A tyrosine on a helix near the end of the target, a DUF2750 domain-containing protein from Rickettsiella, lay against the CDR3 loop of a starting nanobody. Every structure here was computed, and every statement about binding was inferred from those models without measurement.

Target sequence: MIVKCNKIISPVTKEDLGDKSLWLVKGNKYVILALDWSSKDGIEAYIQTEHYKEPRFISLNGFEFISQMIPSSWAIKIQELGDEKIITMLPASWSHDGFFEDVENQELKAIELFNKEVEQIYREESII

Starting binder: EVQLVESGGGLVQAGGSLRLSCVASGINIEYSYMAWYRQPPGNERDWVATIWGESTNYADSVKGRFTVSRDNAKNTLYLQMNSLEPEDTATYYCWDYTHLIWGQGTLVTVSS

Computed backbone of the complex, before any changes:
Amino acid sequence: MIVKCNKIISPVTKEDLGDKSLWLVKGNKYVILALDWSSKDGIEAYIQTEHYKEPRFISLNGFEFISQMIPSSWAIKIQELGDEKIITMLPASWSHDGFFEDVENQELKAIELFNKEVEQIYREESII
Amino acid sequence: EVQLVESGGGLVQAGGSLRLSCVASGINIEYSYMAWYRQPPGNERDWVATIWGESTNYADSVKGRFTVSRDNAKNTLYLQMNSLEPEDTATYYCWDYTHLIWGQGTLVTVSS
Repeated sequence: MIVKCNKIISPVTKEDLGDKSLWLVKGNKYVILALDWSSKDGIEAYIQTEHYKEPRFISLNGFEFISQMIPSSWAIKIQELGDEKIITMLPASWSHDGFFEDVENQELKAIELFNKEVEQIYREESII
Repeated sequence: EVQLVESGGGLVQAGGSLRLSCVASGINIEYSYMAWYRQPPGNERDWVATIWGESTNYADSVKGRFTVSRDNAKNTLYLQMNSLEPEDTATYYCWDYTHLIWGQGTLVTVSS
């Protein structure tokens, strides 16, 4: 899945922030590594952004889908946190508890799993 | 405006060393998820090494011989290649996963 940033929309105020973002560039394309839906926050995408060392979940408000192809490695993970339901579509190898924390802490095995799945997703989009 | 430019390729004897450079312009690569790829003559583009933050990963065929690094002050990615073998002959490409951009490539030829 690939999205293009057409507008940078505040998730709080719903207003167009113009060109003022530390992590997004208008007109840039981003590869979706995982999708998240929650009853609280709606749809968010896990993408590698500007000026941060790890991917982040970002609202898709103001984005246009360029490719809606589902990566072959994705599985569905369903979580309940109190009365909140969270549905995540992500590589199956990423679905175990603590994976994203291990990536953030740069644990060698987690980084290897992360890199493997990212390369596969990018190859399926024919950009590598 | 936005580009990656590789340099440092050339002809080298087997067992020799080369250092490749990838200079970025129009983007800041400090936090970029970046990699080196190589394309041997008549073959597909193969993954060589990845750098993300301070973490590095290598293909088994180059592990222990190649080192990827980044100089943030120069906005430059490096690939140090030691103990070169004829099988390392390829065009080497810099890739930025974050910005979705390839460099133009630099040719490395390792003679026996």

Numbering runs sequentially along each chain, not by an antibody scheme. That tyrosine, target Y122, met binder W95, Y97 and L100. Binder Y33 and W52 lay against the same helical stretch around target F114, while binder Y31 rested on the target loop from Q48 to K53.

Under L100->R, the predicted affinity of the binder moved sharply downward. The leucine had packed against target K29, V31 and Y122, whereas the arginine design could not be placed reliably. A long, positively charged side chain probably suited neither the nonpolar surface nor the nearby lysine.

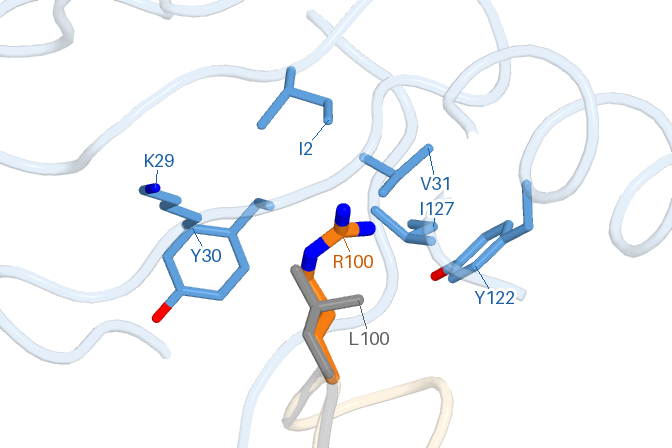
L100->R laid onto the earlier pose, with the old side chain in gray, the new one in orange, and target residues including K29, V31 and Y122 in blue. Here and below, any dashes link polar atoms that lie close in one sampled model; only those that persist from model to model count as bonds in the text.

With S55->F, H99->F and L100->A together, predicted binding suffered greatly. Binder S55 and H99 had hydrogen-bonded to target Q106 and E50, respectively, which phenylalanine side chains cannot do, and alanine offered less packing surface than leucine. No dependable complex emerged, and the loss could not be assigned to one change.

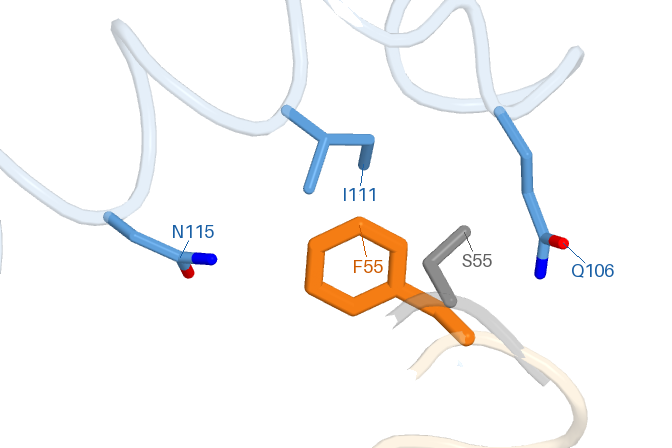
S55->F beside target Q106, I111 and N115.

What Y33->D did to predicted binding was reduce it severely. This CDR1 tyrosine had touched target Q48, F114, N115 and V118 and hydrogen-bonded to N115. The new binding mode was uncertain, but a small carboxylate would probably be costly to bury against phenylalanine and valine.

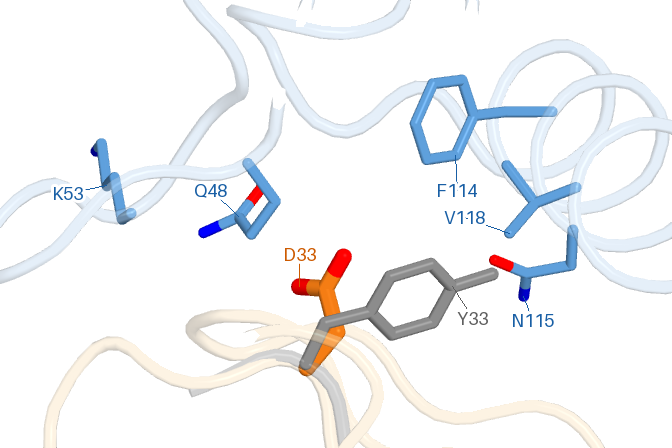
Y33->D laid onto the earlier pose, near target Q48, F114, N115 and V118.

Expected affinity for Y33->V was badly compromised. Valine was nonpolar, like target F114 and V118, yet the design found no convincing placement. Its short, branched side chain may have lacked the reach to cover the surface that tyrosine had occupied.

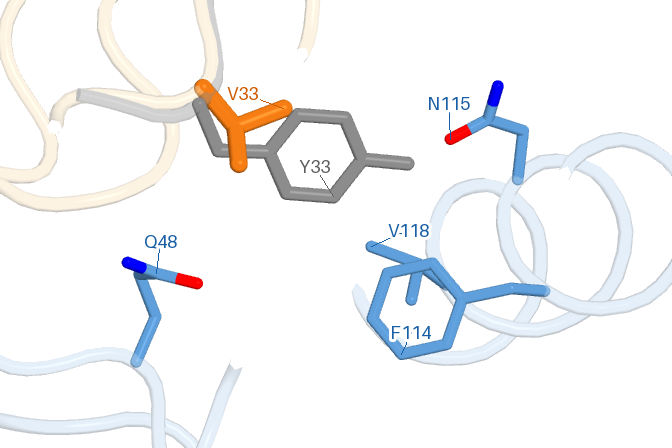
Y33->V with target Q48, F114, N115 and V118.

Under Y97->H in CDR3, computed affinity fell steeply. The tyrosine had lain against target V118 and Y122, with its backbone hydrogen-bonded to Y122. Histidine could in principle keep that bond, so its smaller, more polar ring was the likelier problem, although the model was too uncertain to show this.

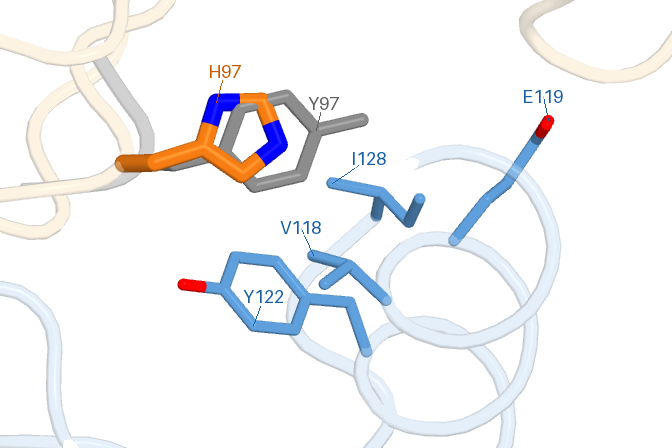
Y97->H among target V118, E119, Y122 and I128.

In the case of Y33->L, modelled binding suffered. Leucine only grazed target F114, N115 and V118 and could not supply the tyrosine's hydrogen bond. New packing of binder W95 and Y97 on target I127 and I128, respectively, did not make up the difference. The loss was milder than with valine, consistent with a need for length here.

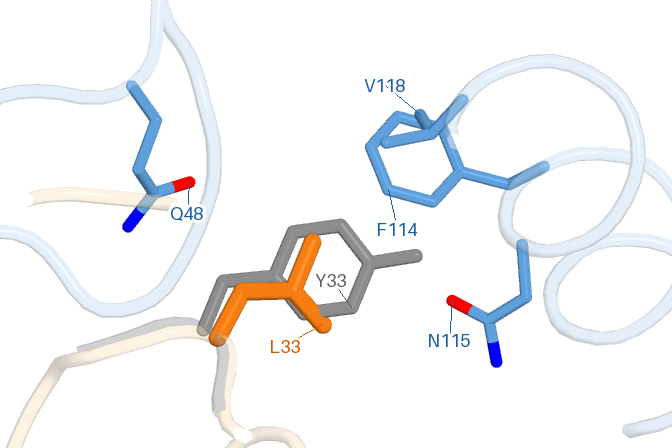
Y33->L facing target Q48, F114, N115 and V118.

The H99->T change did essentially nothing to predicted binding. This CDR3 position lost its hydrogen bond to target E50 and kept no lasting contact. Binder Y31 and S55 also lost some packing, while binder Y37 and Y97 gained contacts with target E119. The histidine's bond therefore seemed dispensable or readily offset. The starting nanobody remained the best design so far.

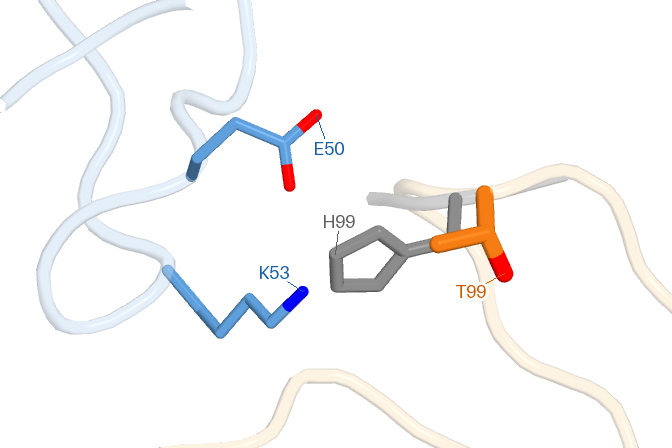
H99->T near target E50 and K53.

Predicted affinity for the combination of Y33->M, N57->D and T98->V was improved. Methionine, long and flexible, kept contact with target Q48, N115 and V118, though it gave up F114 and the hydrogen bond. In CDR3, V98 lay against target T49 and E50, where threonine had met Q48. In CDR2, N57 had only brushed the target, and D57 made no consistent contact. Binder W95 gained target I127, while W52 lost target E54, and binder S55 and H99 lost their hydrogen bonds. No single change could be credited, and all three were carried forward in the best design so far.

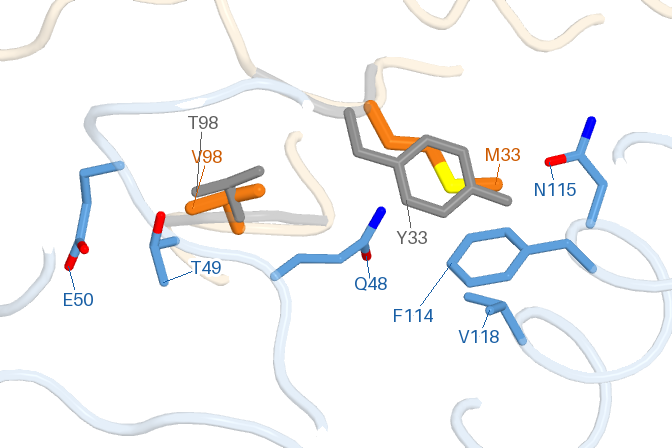
Y33->M and T98->V with target Q48, T49, E50, N115 and V118.

Under L100->R on this new background, expected affinity dropped sharply. Leucine had still been lying against target K29, V31 and Y122, and arginine again left the complex poorly defined. The repetition strengthened the inference that this patch disfavored a positive charge.

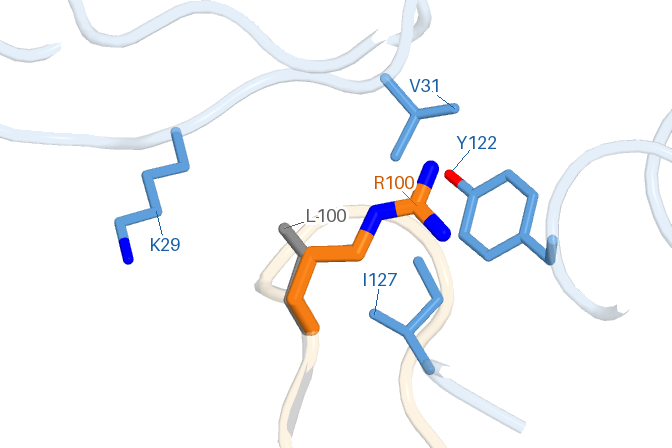
L100->R laid onto the earlier pose, beside target K29, V31, Y122 and I127.

With Y97->P, computed binding suffered heavily. Proline removed the ring that had covered target V118 and Y122. It also restricts the backbone and lacks an amide hydrogen, so it may have disturbed the backbone bond to Y122, but no reliable structure was available to check.

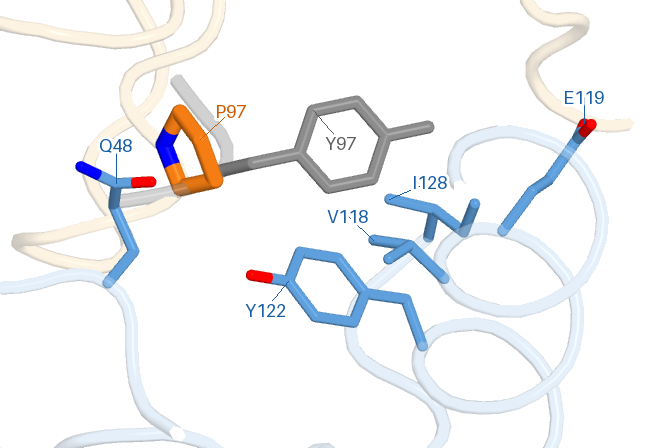
Y97->P near target V118, E119 and Y122.

Relative to the best design so far, V98->A greatly reduced predicted binding. Alanine gave up the packing on target T49 and E50 and merely skimmed Q48. Binder Y37 lost its hydrogen bond to target E119, and binder D57 came close to the like-charged target E112, although binder W52 and H99 regained earlier contacts. Valine's two extra methyl groups may have helped to seat the wider interface.

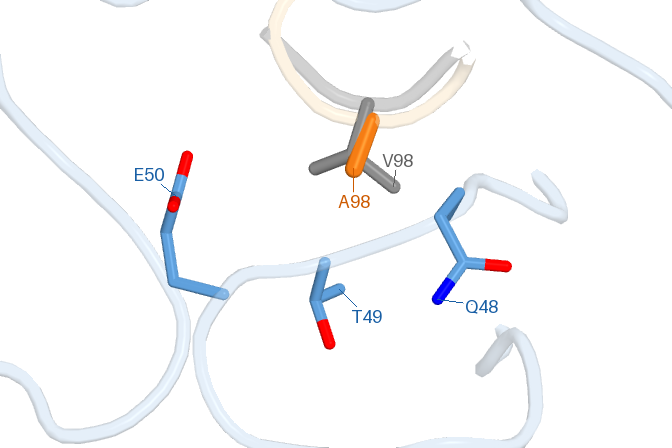
V98->A against target Q48, T49 and E50.

Modelled affinity for E54->F, in the binder's CDR2, was compromised. Glutamate had scarcely reached target Q106, and phenylalanine made only glancing contact with target K53 and Q106, probably leaving its ring exposed. Some packing appeared elsewhere, but binder M33 traded target N115 and V118 for F114, and binder Y37 lost its bond to target E119. The local contacts alone did not explain the decline.

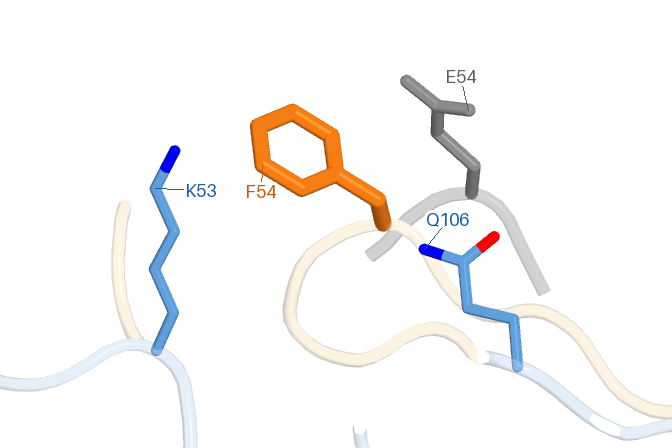
Binder E54->F beside target K53 and Q106.

Under Y31->R, G53->V and V98->Y together, predicted affinity moved far downward. Binder Y31 had rested on target H51, Y52 and K53, binder G53 had just reached that lysine, and V98 had met target T49 and E50. Charge repulsion or crowding along this loop was plausible, but the design had no trustworthy placement and the causes could not be separated.

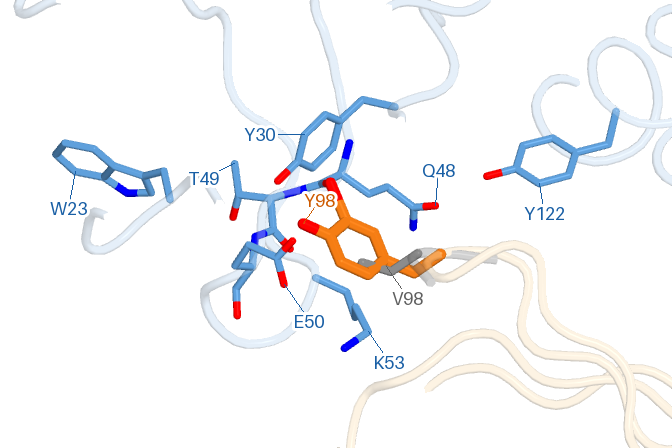
V98->Y with target Q48, T49, E50 and K53.

In the case of Y97->K, expected binding suffered severely. Lysine put a flexible, charged chain where a ring had met target V118 and Y122, and the binding mode became uncertain. Taken with histidine and proline, it suggested that this site preferred a broad, largely nonpolar aromatic face.

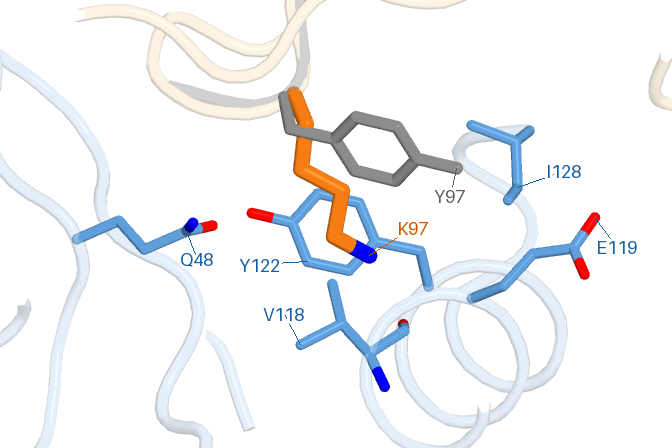
Y97->K laid onto the earlier pose, near target V118, E119 and Y122.

What S55->K did to predicted binding was improve it. In the best design so far, this CDR2 serine had only light contact with target Q106 and I111. Lysine packed along target V103, Q106 and I111 and formed a salt bridge with target E54, so both its hydrocarbon stem and its charged tip appeared useful. Binder T50 gained a hydrogen bond and packing with target N115, and binder Y31 a backbone bond to target Q48, while binder M33 and W52 shed some packing. The change was carried forward.

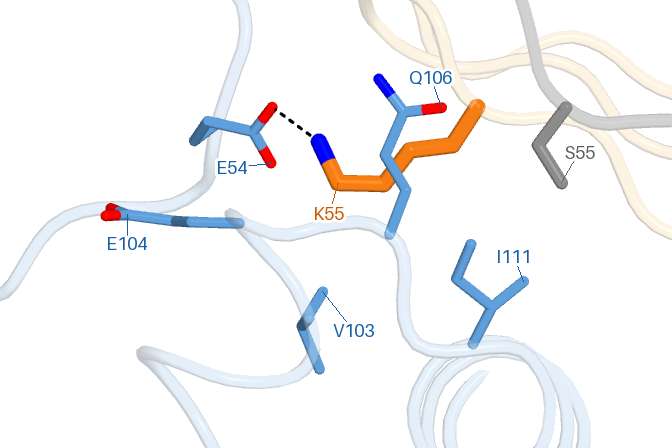
S55->K among target E54, V103, Q106 and I111.

Computed affinity for W52->L, D57->S and L100->V together was deeply compromised. Binder W52 had covered target I111, F114 and N115, and L100 had touched target Y122. Binder D57 had by now settled against target I111, E112 and N115, hydrogen-bonding to N115. All three replacements were smaller, so lost packing may have outweighed any relief of repulsion from E112, but the unresolved complex implicated none individually.

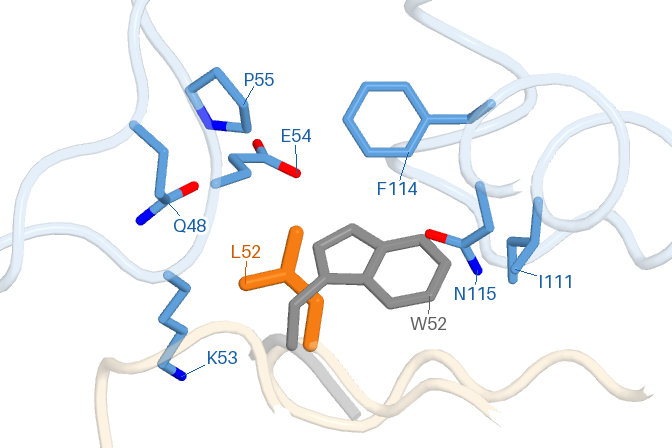
W52->L near target I111, F114 and N115.

The best design overall carried Y33->M, S55->K, N57->D and T98->V. It had a confidently modelled interface and was predicted to bind far better than the starting nanobody.

Final binder: EVQLVESGGGLVQAGGSLRLSCVASGINIEYSMMAWYRQPPGNERDWVATIWGEKTDYADSVKGRFTVSRDNAKNTLYLQMNSLEPEDTATYYCWDYVHLIWGQGTLVTVSS

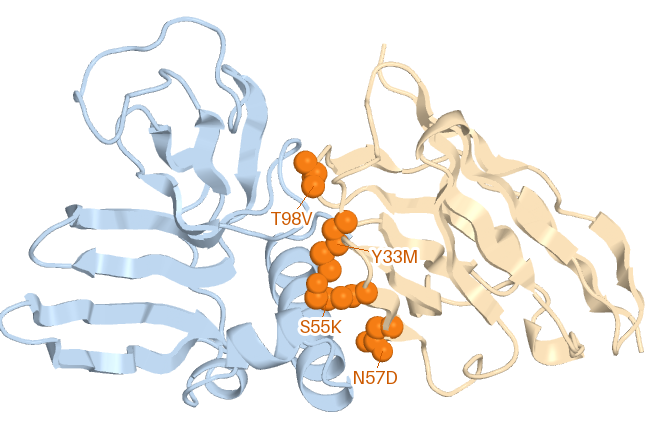
The whole final complex, with the target in pale blue, the binder in pale orange and the side chains that differ from the start as orange spheres.

The predictions favored a binder that covered the target's helical surface with large, mostly nonpolar side chains. Binder Y97 on target V118 and Y122 had the clearest support, followed by L100 beside Y122. Binder W52 covered target I111 and F114, W95 and W102 met target I128, and Y31 lay along the target's H51 loop, although none of these four was changed alone. Binder position 33 favored a long, uncharged side chain such as tyrosine or methionine, and position 98 a compact, branched one such as valine. Lysine was favored at position 55, where it could both pack and reach target E54, while position 99 tolerated threonine.

The predictions disfavored shortening the side chains at binder positions 33 and 98, replacing the tyrosine at 97, and adding a poorly buried ring at 54. They also weighed against the charges tried at 33, 97 and 100, each of which faced a largely nonpolar patch of the target.